The target is an HTH cro/C1-type domain-containing protein from Eubacteriales. Its binding site spans helices and nearby loops, mixing basic and aromatic side chains.

Target sequence: MVIVLVDYVGIIKARRKKFGYSQYKMAALVGITQPFYNEIERGTKKPSLEVFFKICEVLHISVMSEASDDHV

Starting antibody Fv: VH: EVQLLESGGGLVQPGGSLRLSCAASGFTLSSYFMAWVRQAPGKGLEWVSLLVAGSDRTYYADSVKGRFTISRDNSKNTLFLQMNRLRVEDTAVYFCVRDPVYSYDVVVLWGRGTLVTVSS VL: DIQMTQSPSTLSASVGDRVTMTCRASQTVDDDLAWYQQKPGKAPKLLIYQVSNLESGIPSRFSGSGSGTEFTLTISSLQPDDVATYYCQQEFSGPTFGLGTKVEIK

The two are predicted to dock like this:
């Protein structure tokens, strides 16, 4: 897990709002229910790795590995 | 030059079927959220159905679930709403709506609507 | 379904007046609240999304505020072009609209 995404709920919410997506549209793009998306965004449930990567894909969030990718 | 044009409305008896069409011009329909929204005469707006951008995922209002089907034909750049088992309360002007995937440079686009009247 | 209740149903005001209308949700819709303008015989036009963001091309006299369950659309100085019916819409869950507020000039 990249260290820049440790507090990913805040980043996800901010990017979603920047793109103008409602929770309903965001859930639809990810392919999950809106109640589950809301719980992810509030931090009360954790997404699977598959769902998390789909969220990052939809929001154009890069996932970086700390120290292992030699990435600056 | 970017337009949505609905067609296929008309008078139908309760229990009947209609298929609405929405021809898109000036953009690729499959790249956007597409929706149907209806308005009963003299009443407010009611969301009906959504087709998710870049996929075949669909969503429906509870009032139409199981009776209506949203779809598209990419070769004709056309959105459809198949309406079955129509009821009097389905009487409305039906609008085709394009919702952008990214909102900051593209606006929501509405067609002019097509009237569906369900009456004995 | 989340029910949206708008008030007043009709609002009469003079050109130049500040007008305010409200929208109340039956449960929280967070900030997934939009406002639409519709003139007779026309399709609706999006004014504001996510409570307070003006859509491109919308005059700055329109503003929105609120959160959770209670939301307000304000026109700071009513113009003749603003005669229309205004709808709020939540998109937190399956989208639903209010019944509208009709704005008239005295």
């Amino acid at each position: 897990m990249v260290i820049v995404l440790v507090d990913y709920v805040g980043i996800i919410k901010a990017r979603r709002k920047k793109f103008g997506y409602s929770q309903y549209k965001m859930a639809a793009l990810v392919g999950i229910t809106q109640p589950f998306y809301n719980e992810i965004e509030r931090g009360t449930k954790k997404p699977s790795l598959e769902v998390f990567f789909k969220i990052c894909e939809v929001l154009h969030i890069s996932v970086m590995s700390e120290a292992s990718d030699d990435h600056v | 030059e970017v337009q949505l044009l609905e067609s296929g409305g008309g008078l139908v008896q309760p229990g009947g079927s209609l298929r609405l069409s929405c021809a898109a011009s000036g953009f690729t329909l499959s790249s956007y959220f597409m929706a149907w929204v209806r308005q009963a005469p003299g009443k407010g707006l009611e969301w009906v159905s959504l087709l998710v951008a870049g996929s075949d995922r669909t969503y429906y209002a509870d009032s139409v679930k199981g009776r209506f089907t949203i779809s598209r034909d990419n070769s004709k750049n056309t959105l459809f709403l198949q309406m079955n088992r129509l009821r009097v309360e389905d009487t409305a002007v039906y609008f085709c709506v394009r919702d952008p995937v990214y909102s900051y440079d593209v606006v929501v686009l509405w067609g002019r609507g097509t009237l569906v009247t369900v009456s004995s | 379904d989340i029910q949206m209740t708008q008030s007043p149903s009709t609002l009469s005001a003079s050109v130049g007046d500040r007008v305010t209308m409200t929208c109340r949700a039956s449960q929280t819709v967070d900030d997934d609240l939009a406002w639409y303008q519709q003139k007779p015989g026309k399709a609706p036009k999006l004014l504001i999304y996510q409570v307070s963001n003006l859509e491109s091309g919308i005059p700055s006299r329109f503003s929105g505020s609120g959160s959770g369950t209670e939301f307000t659309l304000t026109i700071s100085s009513l113009q003749p072009d603003d005669v229309a019916t205004y709808y709020c819409q939540q998109e937190f869950s399956g989208p639903t609209f209010g019944l509208g507020t009709k704005v008239e000039i005295k």

Numbering runs sequentially along each chain. Antibody residues are marked heavy or light, and all others belong to the target. Every structure and outcome here is computed, and none is measured.

At the start, light D30, D31 and D32 form salt bridges with K13, K17 and R16, respectively, while heavy D99 and light E91 share K25. CDR-H3 lies along F19 and Y21, and CDR-H2 covers Y24 and A28.

Heavy S103K, in CDR-H3, makes the modelled interaction stronger. The serine hydroxyl's hydrogen bond to the F19 backbone disappears, while the bond between the two backbones stays. With no new contact, the gain is unexplained. This variant becomes the working design.

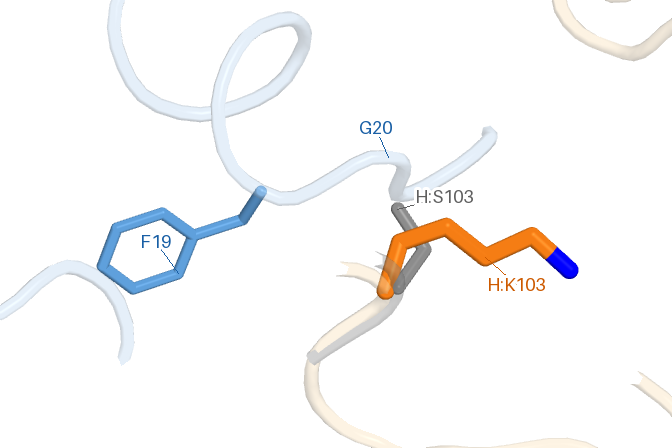
Heavy S103K near F19 and G20, with the old side chain gray, the new one orange and target residues blue. Each close-up shows one of several predicted models, with close polar atoms joined by dashes; the text counts only contacts that most of the models share.

With heavy Y102D + light S93N, the modelled interaction gets weaker. Heavy 102 trades aromatic packing on F19 for contact with Y21, and heavy V52 loses L29. The asparagine in CDR-L3 adds a hydrogen bond to Q34, which serine only grazed. A short carboxylate may cover F19 poorly, though either mutation could be responsible. Neither is kept.

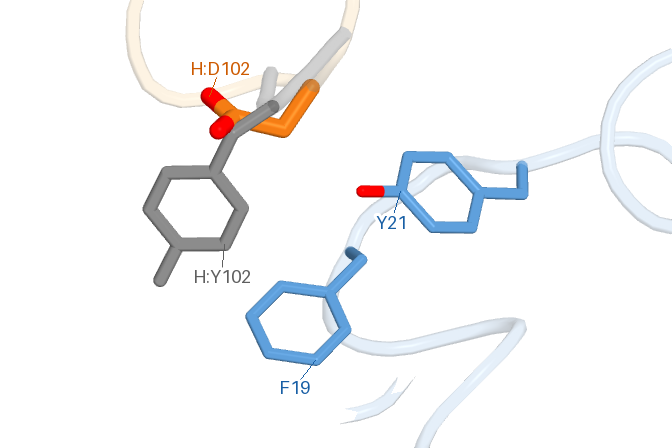
Heavy Y102D with target F19 and Y21.

Heavy Y59L + light F92T also weakens the modelled interaction. In CDR-H2, leucine keeps Y24 but loses A28. In CDR-L3, phenylalanine packed on Q23, Q34 and N38 and made backbone hydrogen bonds to Y24 and Q34, whereas threonine hardly reaches the surface. Lost coverage is a plausible cause, and the pair is dropped.

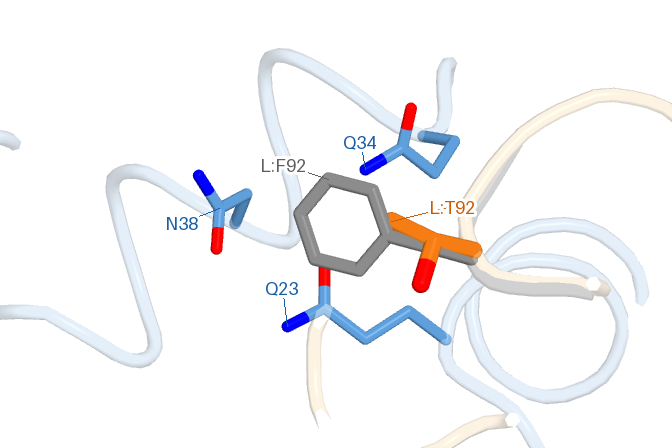
Light F92T with target Q23, Q34 and N38.

Light Q50I + light F92L leaves the modelled interaction much weaker. Isoleucine in CDR-L2 cannot make glutamine's side-chain hydrogen bond to the Y21 backbone, and leucine lacks the broad ring that lay over Q23, Q34 and N38. The complex cannot be placed reliably, so the new contacts are unknown. The working design stays.

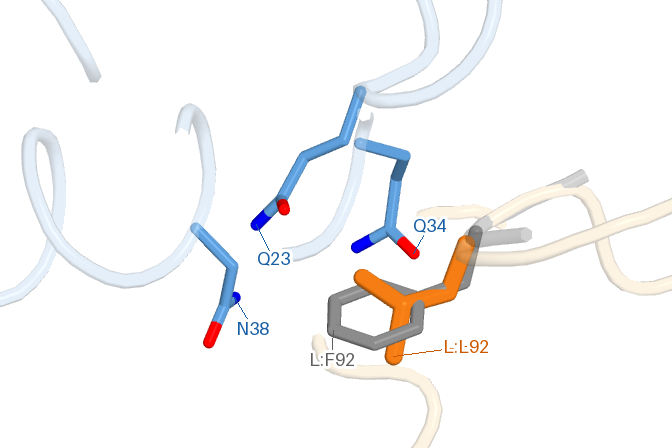
Light F92L with target Q23, Q34 and N38.

For light E91D + light G94P, the modelled interaction is about the same. The shorter acid retains the K25 salt bridge and the backbone bonds to S22 and Y24, adding another hydrogen bond to S22. Proline rests on Y24, which glycine only brushed. The main polar contacts survive, and neither mutation is adopted.

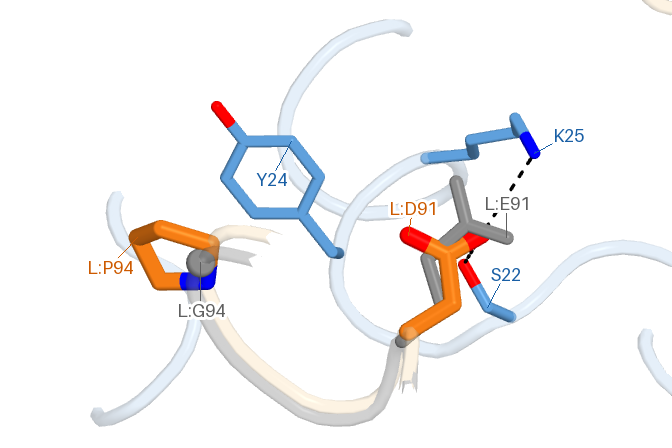
Light E91D + light G94P with target S22, Y24 and K25.

Heavy V101Y + light Q50N makes the modelled interaction much weaker. Valine packed on Y21 and hydrogen-bonded to it through its backbone, but the bulkier tyrosine lies against L29 instead. Asparagine, shorter than glutamine, makes no lasting contact, and the light D30 bridge to K13 also goes. Losing both holds on Y21 may explain the drop. Both mutations are discarded.

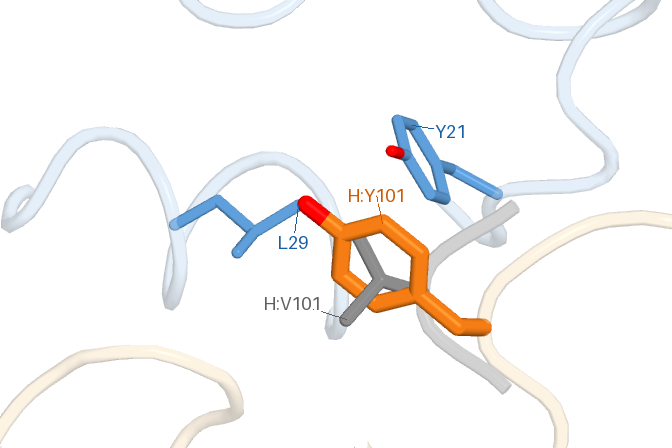
Heavy V101Y with target Y21 and L29.

Light Q50R alone gives a weaker modelled interaction and is set aside. Arginine loses the bond to the Y21 backbone and only skims K17 and G20. Heavy V101 loses its Y21 bond too, and light D30 switches from K13 to K17. A long cation probably fits poorly beside K17, disturbing its neighbours.

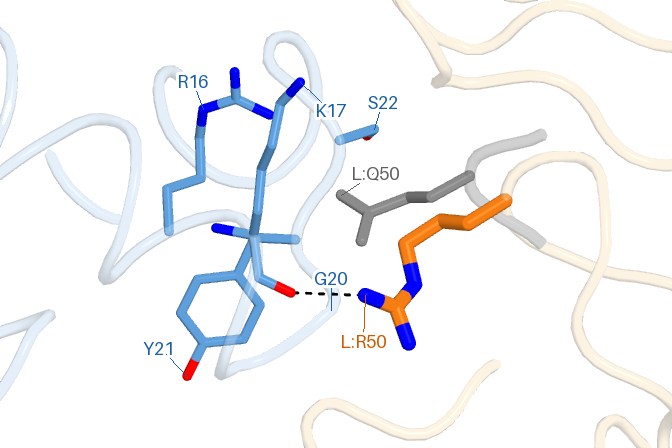
Light Q50R with target R16, K17, G20, Y21 and S22.

With heavy Y102R + light G94K, the modelled interaction gets stronger. Arginine keeps the packing on F19, adds Y21 and hydrogen-bonds to H60. Lysine packs on Y24, although heavy W47 loses that contact. Long, positively charged side chains can lie favorably against aromatic rings, which may help at either position. Both enter the working design.

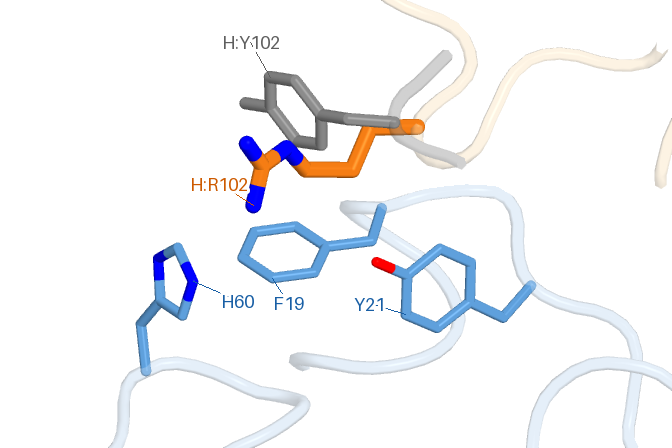
Heavy Y102R with target F19, Y21 and H60.

Heavy F33L + heavy Y59D strengthens the modelled interaction. In CDR-H1, leucine packs on K25 and L29 as phenylalanine did. Aspartate gives up A28 but hydrogen-bonds to Y24, which the leucine tried at heavy 59 could not do. Heavy W47 regains Y24, heavy K103 makes a backbone bond with K18, and heavy Y104 bonds to H60. The benefit may be spread across these contacts, and both mutations are carried forward.

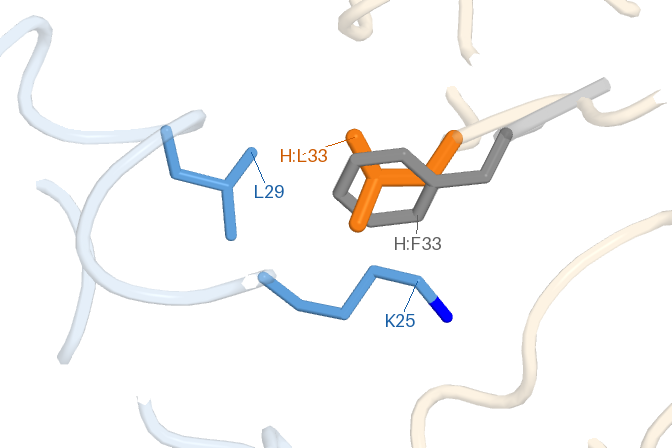
Heavy F33L with target K25 and L29.

Heavy L33F + light E91D leaves the modelled interaction essentially unchanged. The restored ring adds A28 to its contacts with K25 and L29, and aspartate maintains the K25 bridge, while heavy R102 loses a backbone bond with F19. Either hydrophobic residue seems acceptable at heavy 33. The working design keeps heavy L33 and light E91.

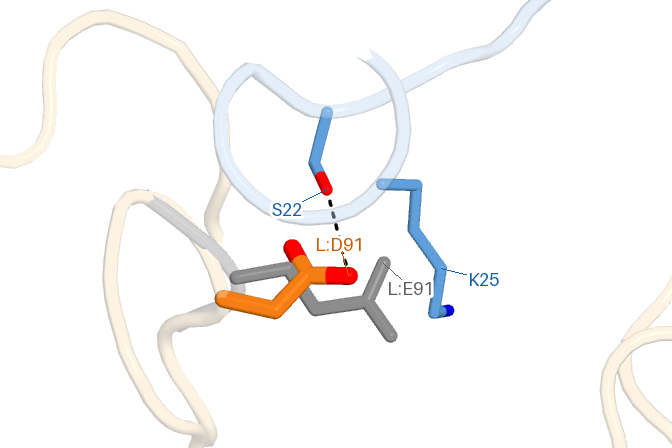
Light E91D with target S22 and K25.

After heavy D99S + light E91D, the modelled interaction holds level. In CDR-H3, serine replaces a salt bridge to K25 with a hydrogen bond, while light D91 still pairs with that lysine. One acid plus a polar partner may be enough for K25. The variant is not retained.

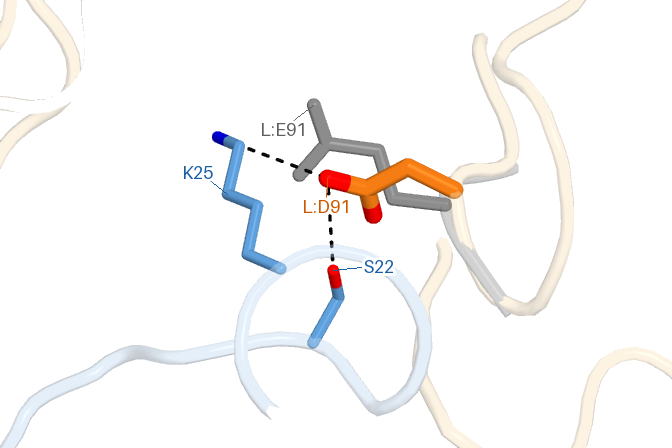
Light E91D with target S22 and K25.

The modelled interaction gets weaker with light D31S + light S93P. In CDR-L1, the K17 salt bridge is reduced to a hydrogen bond. Proline, like the serine before it, scarcely meets Y24 and Q34, and heavy R102 no longer packs on F19. Either the lost charge or a stiffer CDR-L3 could be the cause, and both mutations are dropped.

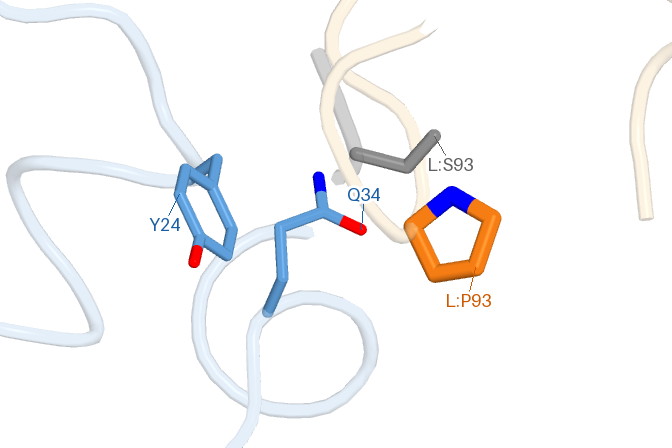
Light S93P with target Y24 and Q34.

Light E91D by itself makes no clear difference to the modelled interaction. Aspartate preserves the K25 bridge and both backbone bonds, and its extra contact with S22 brings no evident gain. Either acid appears to reach K25, and glutamate stays.

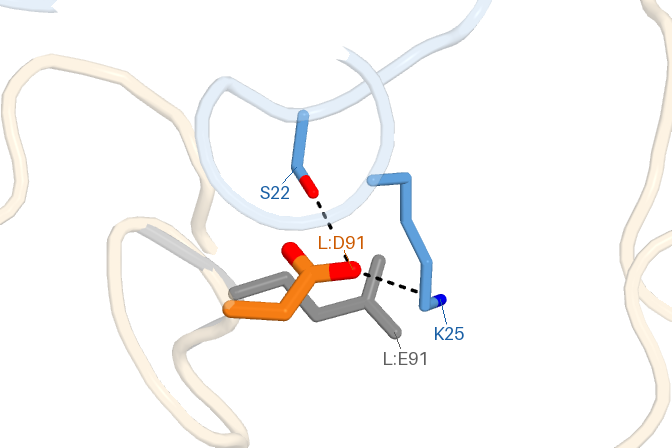
Light E91D with target S22 and K25.

Light D32N + light P95Y makes the modelled interaction much weaker. Asparagine still packs on S22 and bonds to the Q23 backbone, but the R16 salt bridge is gone. Tyrosine reaches K25 as well as Y24, while heavy W47 loses Y24. The missing charge may matter, and replacing proline could also reshape CDR-L3. Neither mutation is kept.

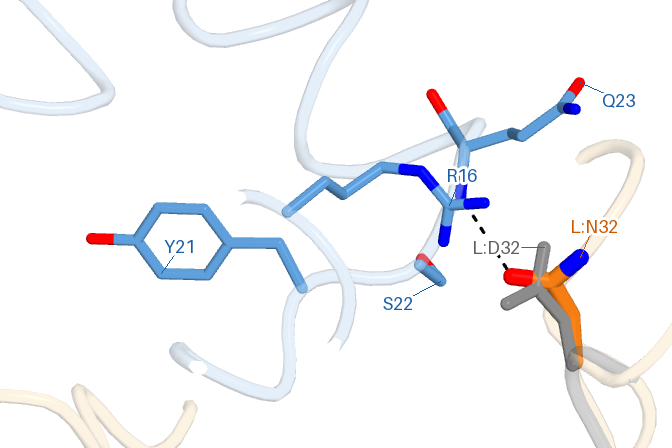
Light D32N with target R16, Y21, S22 and Q23.

With heavy R102H + light D30E, the modelled interaction stays about the same. Histidine loses arginine's backbone bond with F19, but packs on F19 and H60 and hydrogen-bonds to Y21. Glutamate loses the K13 bridge and remains near the like-charged E41. Gains and losses may offset each other, and the working design is unchanged.

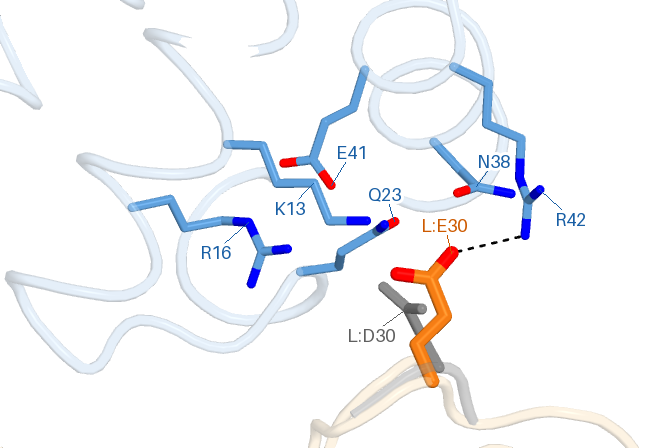
Light D30E with target K13, R16, Q23, N38, E41 and R42.

Light D32S weakens the modelled interaction and is not adopted. Like asparagine, serine keeps the S22 packing and the bond to the Q23 backbone but loses the R16 salt bridge. As a single mutation, it suggests that the negative charge itself matters here.

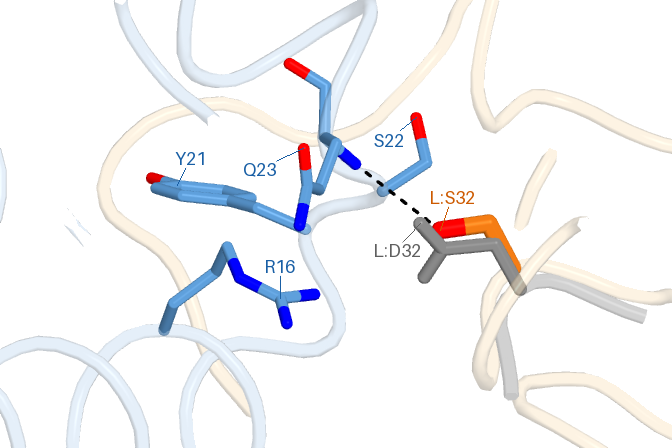
Light D32S with target R16, Y21, S22 and Q23.

The best design overall carries heavy F33L + Y59D + Y102R + S103K and light G94K. Its modelled interaction is much stronger than that of the starting antibody, and its interface is predicted with confidence.

Final sequence: VH: EVQLLESGGGLVQPGGSLRLSCAASGFTLSSYLMAWVRQAPGKGLEWVSLLVAGSDRTDYADSVKGRFTISRDNSKNTLFLQMNRLRVEDTAVYFCVRDPVRKYDVVVLWGRGTLVTVSS VL: DIQMTQSPSTLSASVGDRVTMTCRASQTVDDDLAWYQQKPGKAPKLLIYQVSNLESGIPSRFSGSGSGTEFTLTISSLQPDDVATYYCQQEFSKPTFGLGTKVEIK

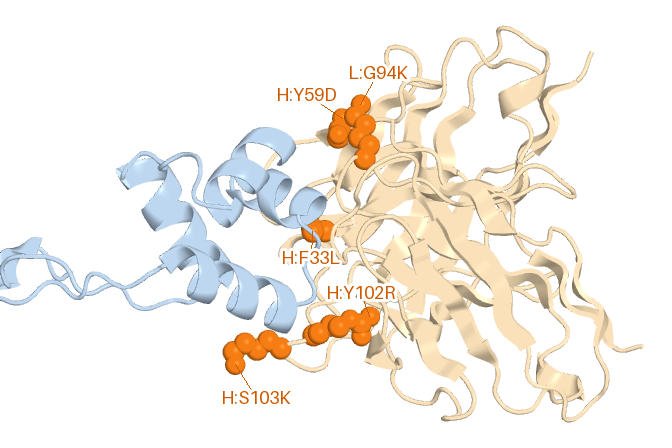
The whole final complex, with the target pale blue, the binder pale orange and side chains that differ from the start as orange spheres.

The predictions favor acids facing the target's basic side chains, most clearly light D32 against R16 and more tentatively light D31 against K17. K25 accepts either glutamate or aspartate at light 91, and with aspartate there, serine is tolerated at heavy 99. Leucine or phenylalanine at heavy 33 covers K25 and L29.

The aromatic surfaces appear to suit partners that combine packing with hydrogen bonding. F19 and H60 are met by CDR-H3, with arginine or histidine at heavy 102, lysine at heavy 103 and tyrosine at heavy 104. Y24 is surrounded by heavy W47, L50 and D59 and light K94 and P95, while light F92 spreads its ring over Q23, Q34 and N38.

The predictions argue against neutralizing light D32 or placing arginine at light 50, where glutamine fares best even though it has no steady contact in the final model. Shrinking light F92, enlarging heavy V101, putting aspartate at heavy 102 and replacing light P95 with tyrosine also look unfavorable, though each was tested only alongside another mutation.